# A nanobody against two helices and a loop

How can a binder cover exposed leucines while satisfying the charged side chains and bare backbone around them? That is the problem posed by this site on KGY66_03395, a DNA-binding protein from a Thermoplasmatota archaeon, where a glycine-rich loop joins two helices.

Target: MADEDELEELKKKKMQELKEKQGSEEVQEEAKQQMEAQKKAMLRKVMTPDARERLGRVRMARPQLAEQIESQIIALAQRGGTEGKIDDETLKKLLKKLSGQKKEINIKRR

Starting nanobody: DVQLQESGGGLVQAGGSLRLSCAASGSISDLLFVGWWRQAPGKEREFVARIIVEANIKLADSVKGRFTISIDSAENTLALQMNRLKPEDTAVYYCFAYNGTDYWGQGTQVTVSS

Predicted starting complex, target first:
Amino acid sequence: MADEDELEELKKKKMQELKEKQGSEEVQEEAKQQMEAQKKAMLRKVMTPDARERLGRVRMARPQLAEQIESQIIALAQRGGTEGKIDDETLKKLLKKLSGQKKEINIKRR
Amino acid sequence: DVQLQESGGGLVQAGGSLRLSCAASGSISDLLFVGWWRQAPGKEREFVARIIVEANIKLADSVKGRFTISIDSAENTLALQMNRLKPEDTAVYYCFAYNGTDYWGQGTQVTVSS
Repeated sequence: MADEDELEELKKKKMQELKEKQGSEEVQEEAKQQMEAQKKAMLRKVMTPDARERLGRVRMARPQLAEQIESQIIALAQRGGTEGKIDDETLKKLLKKLSGQKKEINIKRR
Repeated sequence: DVQLQESGGGLVQAGGSLRLSCAASGSISDLLFVGWWRQAPGKEREFVARIIVEANIKLADSVKGRFTISIDSAENTLALQMNRLKPEDTAVYYCFAYNGTDYWGQGTQVTVSS
């Protein structure tokens, strides 16, 4: 009958371990979602609707580039002097510059 | 590290013009954001003009129509053309650039006399 108590103690330990693991993951996931919501709110403040729509398409096709662009847009907005919103033309040029910087421009220009 | 150096400041009468230049040690076309800030005695540094990715230009309302910001790719300089200057434009003018890190010039004094 000591085997029943020992088995129950092992089950309790395992259940507690799973609970702590699950709780830690829930806290991390909620913090991540909160940061993403804050980022999205900032982008809405500093970008025109057309630019945000293009960024959404970029995010679906090239998520690493989209994150890079989002970080730069936020950094530019935080510097001040960007009272006007970043429009679609500016976003296109940012995309071109950051894509070109990531890829070495090996194509010779004439 | 990008090094920025301003030139073209000086003393000018109200209504006059000045052209500031900012030389960069690296290619200006590699910078995401370039611009000009100014600081009058006893005041906080304030925005004057900037260019994002060589195309998106913004000027402060107080200088709109009087100042023009541009990039000279051949000389690798950022310029600020200041026309119809007023005594209120008296300040130290700072060149600024951003490309992941902030870079500031040392400043050049602009004094507009009555």

All structures, and all verdicts on binding, come from computation rather than measurement. Numbering is sequential along each chain, not by an antibody scheme. Mutations are always in the nanobody, and each design is made from and compared with the template, the best design so far.

## The helical face

Q: Do Leu32→Gly, Ala55→Pro and Gly100→Pro undermine what the template does well?

A: Yes, predicted binding falls sharply. No reliable complex emerges. In the template, Leu32 rests on target Gln72 and Lys97, and Ala55 on target Lys93. Losing the leucine or stiffening two loops with proline could each be responsible.

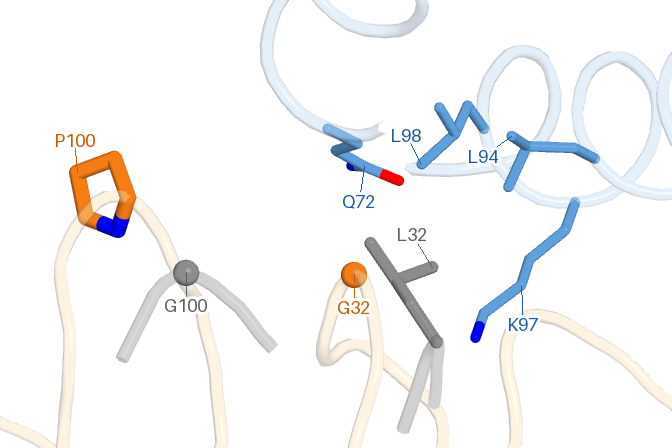
Leu32→Gly and Gly100→Pro near target Gln72 and Lys97, with old side chains gray, new ones orange and target residues blue. In every panel, a dashed line is a polar contact in that particular model; the description keeps to bonds found in a majority of the models.

Q: Is Tyr98→Leu a predicted gain or loss?

A: Seemingly a gain, and it becomes the template. Leucine keeps the packing on target Ala75 and Leu76, giving up Arg79 and a hydrogen bond to Gln72. Nanobody Leu32 and Phe33 now reach target Leu94, so better nonpolar packing nearby may repay the loss.

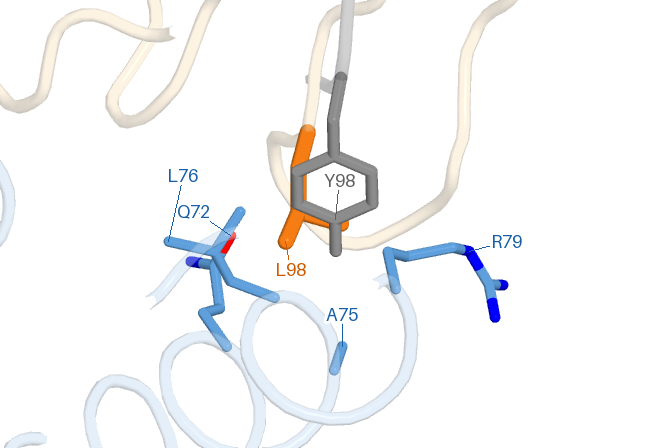
Tyr98→Leu with target Gln72, Ala75, Leu76 and Arg79.

## The target's loop and its flanks

Q: Do Arg50→Lys, Asn99→Thr and Asp102→Met increase, decrease or preserve predicted binding?

A: They decrease it greatly. The model cannot place this design with confidence. Arg50 donates a hydrogen bond to the backbone of target Gly81, which the shorter lysine may miss, and methionine cannot reproduce Asp102's salt bridge to target Arg79.

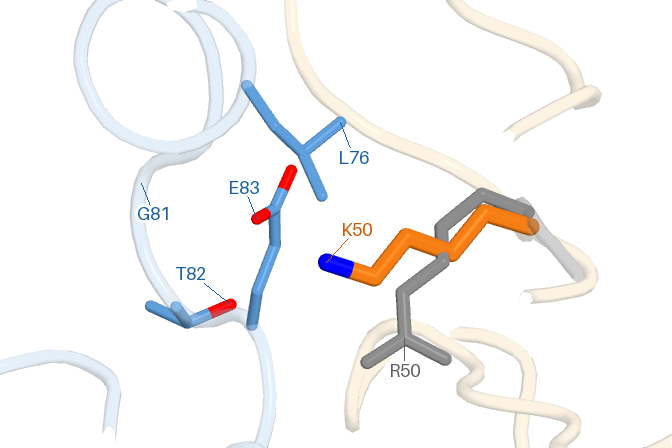
Arg50→Lys with target Leu76, Gly81, Thr82 and Glu83.

Q: Would dropping the design with Ala55→Ile, Lys58→Asp and Asn99→Phe mean missing a better binder?

A: Yes, it is predicted to bind better and becomes the template. Ile55 adds target Glu89 to its Lys93 contact, and Phe99 reaches target Gln101. Where Lys58 only leaned on target Glu83, aspartate also hydrogen-bonds to the backbone of Glu83 and Gly84. Any of the three may contribute.

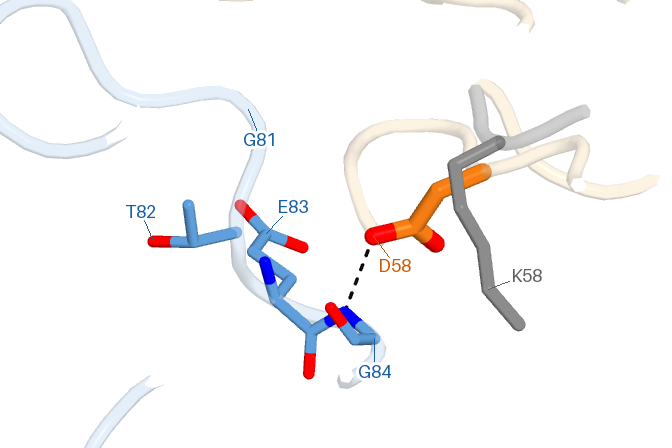
Lys58→Asp with target Gly81, Thr82, Glu83 and Gly84.

Q: True or false: Arg50→Ile with Gly100→Ser would outperform the template?

A: False, it is predicted to do far worse. Ser100 preserves a backbone hydrogen bond to target Gln72. Isoleucine touches target Leu76 but forfeits arginine's bonds to the Gly81 and Gly84 backbone, the likelier cause.

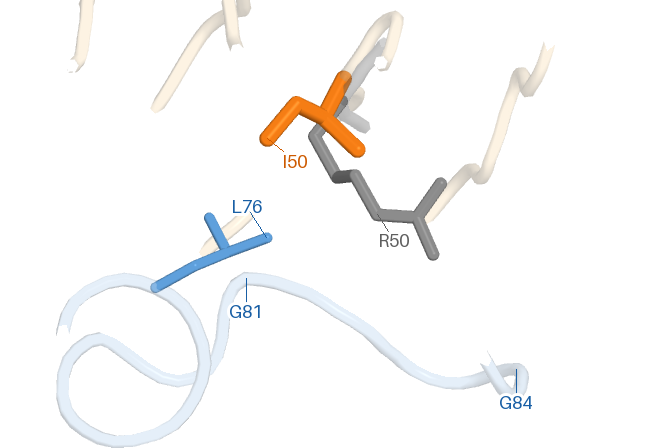
Arg50→Ile with target Leu76, Gly81 and Gly84.

## The rim of the site

Q: What is the expected effect of Ser29→Tyr?

A: Essentially none, so the template stays. This CDR1 position bonds to target Lys97 through its backbone, which tyrosine can do equally well. An added salt bridge from nanobody Glu54 to Lys97 brings no clear benefit.

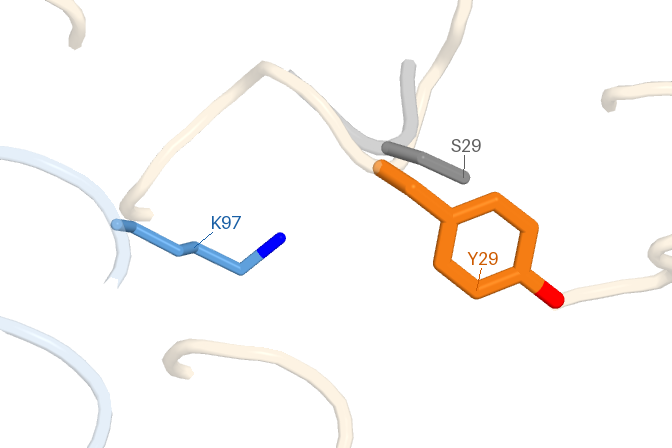
Ser29→Tyr with target Lys97.

Q: Does Phe96→Leu undermine the template?

A: No, it keeps pace in the prediction, though it is not adopted. The phenyl ring lies against target Arg79, which leucine hardly reaches, and nanobody Gly100 loses its bond to target Gln72. Both contacts appear dispensable.

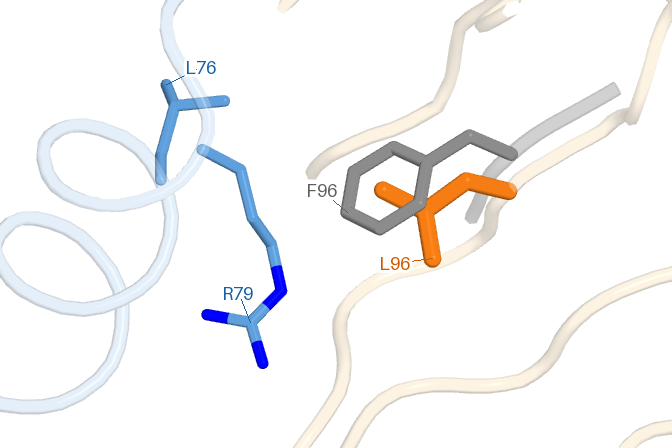
Phe96→Leu with target Leu76 and Arg79.

Q: Would you call Leu32→Phe a gain or a loss?

A: Seemingly a wash for predicted binding, leaving the template unchanged. Phenylalanine covers target Leu94, Lys97 and Leu98 as leucine does, and adds Gln101. Any benefit may be offset by nanobody Asp58 sitting near the like charge of target Glu83.

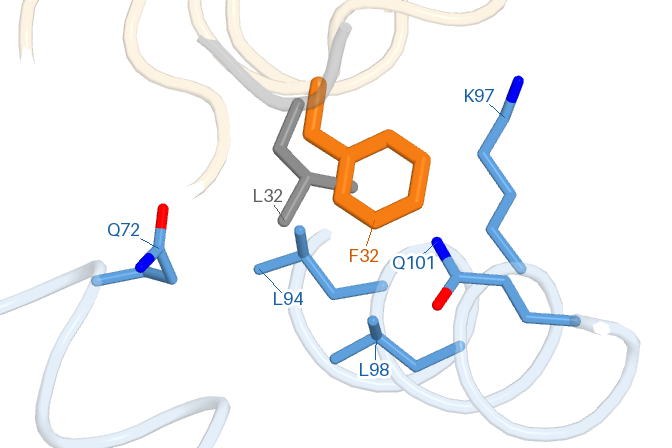
Leu32→Phe with target Leu94, Lys97, Leu98 and Gln101.

## CDR2 and its neighbors

Q: How would you classify binding after Phe33→Val, Ile52→Leu and Ile55→Leu?

A: Greatly decreased, by prediction. No dependable binding mode is found. In the template, Phe33 and Ile52 both pack on target Leu76 and Leu94, while Ile55 lies on target Glu89 and Lys93. All three replacements are nonpolar, suggesting that size and branching matter too.

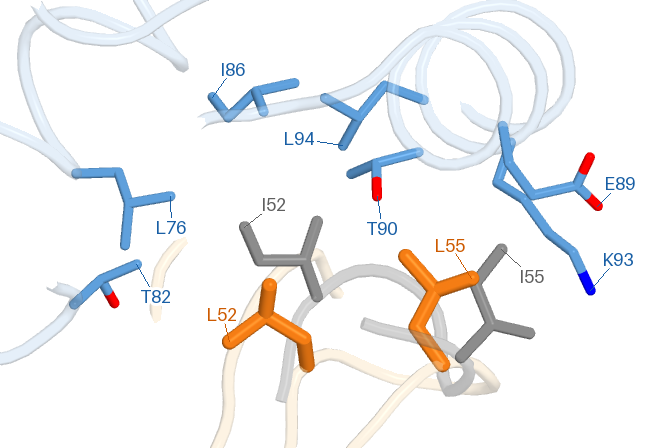
Ile52→Leu and Ile55→Leu with target Leu76, Ile86, Glu89, Lys93 and Leu94.

Q: Would skipping Ser29→Trp with Asn56→Trp cost me a better binder?

A: No, predicted binding declines steeply. The complex becomes too uncertain to read. Position 29 tolerates tyrosine, so suspicion falls on Trp56, a bulky replacement for an amide that hydrogen-bonds to target Thr90.

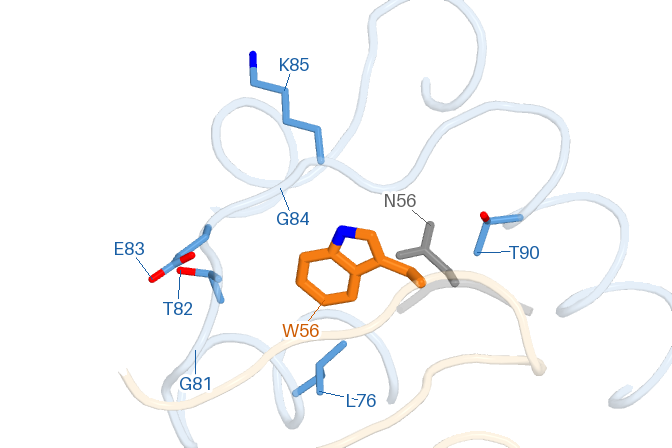
Asn56→Trp with target Gly84, Lys85 and Thr90.

Q: True or false: Leu32→Trp with Arg50→Met would beat the template?

A: False, it is expected to fall far short. Trp32 trades target Leu94 for Ile69 and Gln72, and nanobody Phe33 also loses Leu94. Met50 touches target Leu76 but cannot donate arginine's hydrogen bonds to the loop. Either mutation could hurt.

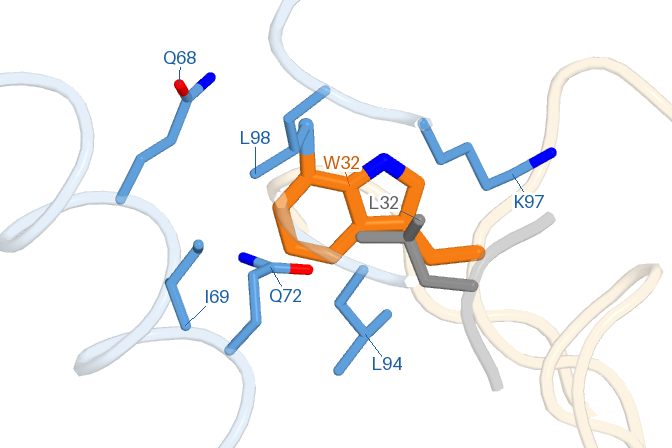
Leu32→Trp with target Ile69, Gln72, Leu94, Lys97 and Leu98.

Q: What should I expect from Val53→Phe with Phe96→Leu?

A: Much weaker predicted binding. There is no trustworthy pose. Because Phe96→Leu alone is neutral, Val53→Phe is the probable cause. Valine nestles among target Lys93, Leu94 and Lys97, where a ring may not fit.

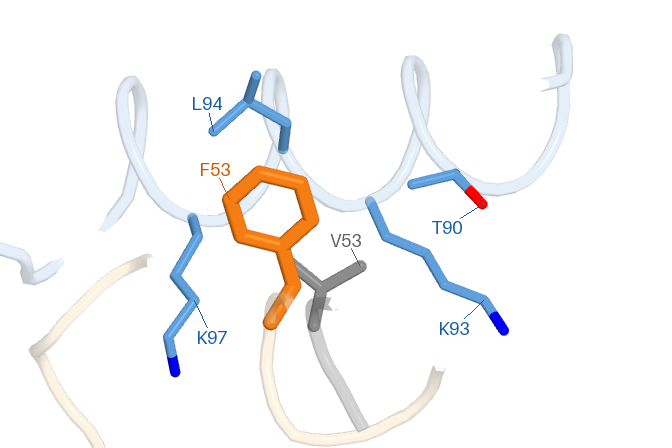
Val53→Phe with target Thr90, Lys93, Leu94 and Lys97.

Q: Do Arg50→Gln, Asp58→His and Leu98→Trp undermine the template?

A: Yes, severely, in the prediction. Gln50 loses both bonds to the target loop, and His58 keeps the backbone bond to target Glu83 but not Gly84. Trp98 retains target Gln72 while leaving Ala75 and Leu76, so loop and helix both seem less well held.

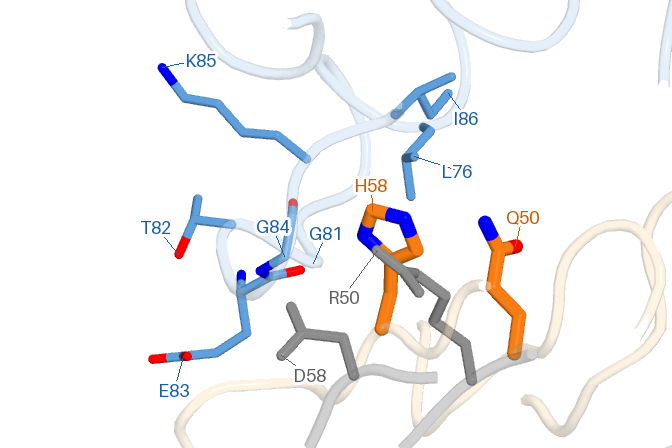
Arg50→Gln and Asp58→His with target Gly81, Glu83, Gly84 and Lys85.

Q: Do Arg50→Tyr, Phe99→Leu and Asp102→Gln amount to a gain or a loss?

A: Seemingly a large loss of predicted binding. Tyr50 lies against target Leu76, Gly81 and Thr82 without arginine's hydrogen bonds. Leu99 loses target Gln101, and Gln102 swaps the salt bridge to target Arg79 for a neutral hydrogen bond. Added packing apparently cannot cover these losses.

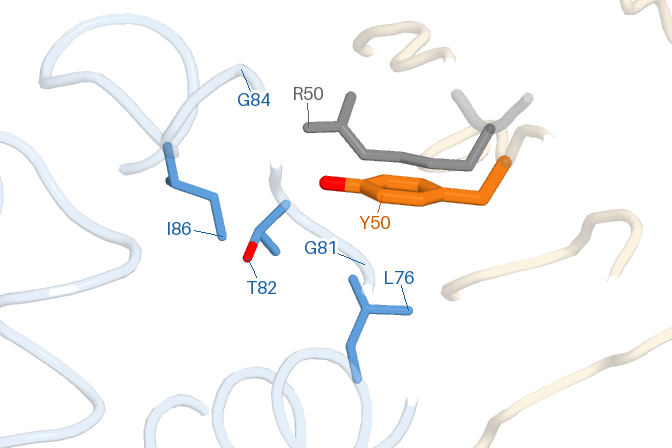
Arg50→Tyr with target Leu76, Gly81, Thr82 and Gly84.

## Around target Leu76 and Arg79

Q: Is predicted binding increased, decreased or unchanged by Phe33→Met with Leu98→Tyr?

A: Increased, making this the template. The restored Tyr98 regains its hydrogen bond to target Gln72 and its packing on Arg79. Met33 keeps target Leu76 and adds Arg79, leaving Gln72, Ile73 and Leu94. Since leucine beats tyrosine alongside Phe33, flexible methionine may accommodate the ring better, though the two mutations are not separated here.

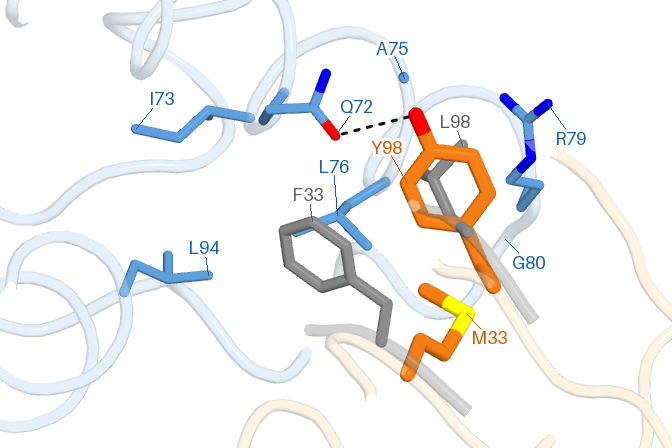
Phe33→Met and Leu98→Tyr with target Gln72, Ala75, Leu76 and Arg79.

Q: If I discard Ile55→Ala with Asp102→Glu, do I miss an improvement?

A: No, predicted binding declines. Glu102 keeps the salt bridge to target Arg79. Alanine, however, gives up nearly all of isoleucine's packing on target Glu89, Thr90 and Lys93, and nanobody Glu54 loses its bridge to Lys93. Position 55 looks the likelier cause.

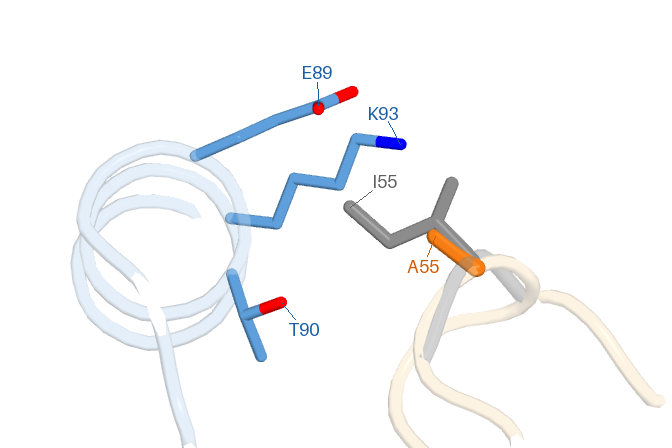
Ile55→Ala with target Glu89, Thr90 and Lys93.

Q: True or false: Tyr98→Pro would outperform the template?

A: False, it is predicted to underperform. Proline still touches target Ala75 and Leu76 but loses Arg79 and the Gln72 hydrogen bond. Leucine sheds the same contacts and improves an earlier template, so proline's rigidity or the changed neighbor, Met33, may explain the difference.

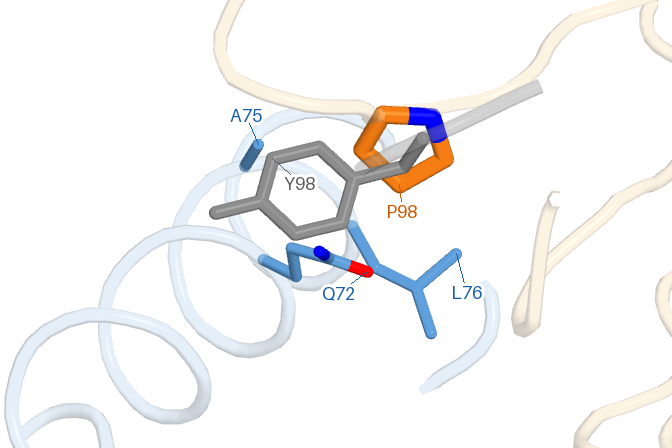
Tyr98→Pro with target Gln72, Ala75 and Leu76, the old binder laid onto the new pose.

## CDR1 and its surroundings

Q: What is the expected effect of Ser29→Val, Leu32→His and Gly100→Tyr?

A: Little or none, and the template stands. Val29 keeps the backbone bond to target Lys97. His32 leaves Lys97 but hydrogen-bonds to target Gln72 and Gln101, and Tyr100 also bonds to Gln101. Such bonds may merely replace ones made with water.

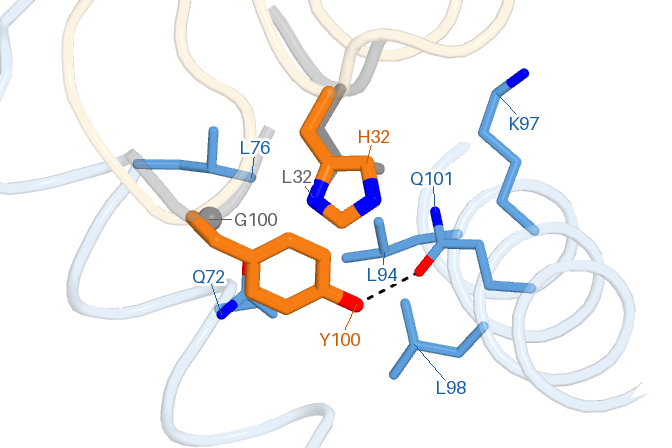
Leu32→His and Gly100→Tyr with target Gln72, Leu94, Lys97 and Gln101.

Q: Do Leu31→Gln and Arg50→His undermine the template?

A: Yes, predicted binding weakens. Position 31 only grazes target Lys97 either way. His50 touches target Gly80 but makes neither bond to Gly81 and Gly84, and nanobody Asp58 loses its backbone bond to target Thr82, pointing to a looser hold on the loop.

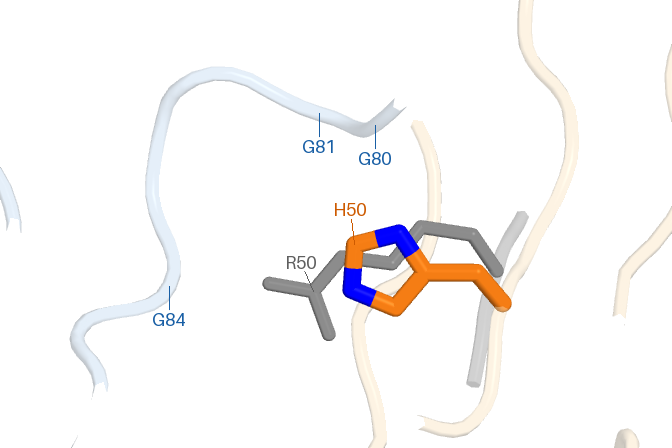
Arg50→His with target Gly80, Gly81 and Gly84.

## What this target wants

The best design carries Phe33→Met, Ala55→Ile, Lys58→Asp and Asn99→Phe, with position 98 back at tyrosine. Its modelled interface is confident, and it is predicted to bind far better than the start.

Final nanobody: DVQLQESGGGLVQAGGSLRLSCAASGSISDLLMVGWWRQAPGKEREFVARIIVEINIDLADSVKGRFTISIDSAENTLALQMNRLKPEDTAVYYCFAYFGTDYWGQGTQVTVSS

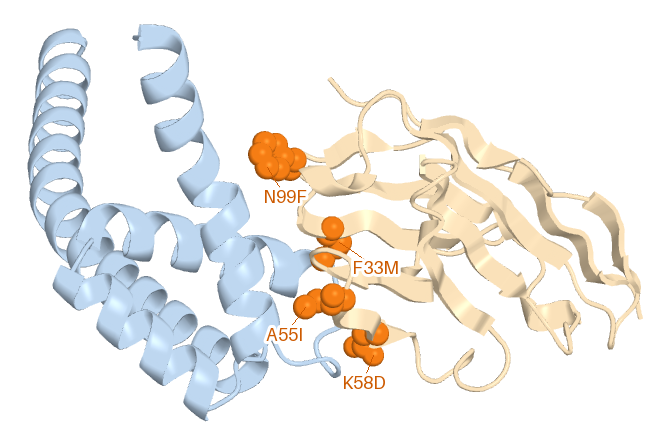
The final complex, with the target pale blue, the nanobody pale orange and side chains that differ from the start as orange spheres.

The predictions favor hydrogen bonds to the target loop's backbone from nanobody Arg50 and Asp58. Every design replacing Arg50 fares worse, although each also carries other mutations.

On the helix bearing target Leu76 and Arg79, they favor Met33 paired with Tyr98, a nonpolar Ile52 and an acid at 102. Along the helix from target Glu89 to Lys97, they favor a compact Val53, a larger Ile55 and the hydrogen-bonding Asn56.

Nanobody positions 29, 32 and 96 allow some variation without predicted gain. The predictions argue against proline at 98, bulky rings at 53 and probably 56, and trading the bonds to the target loop for extra nonpolar contact.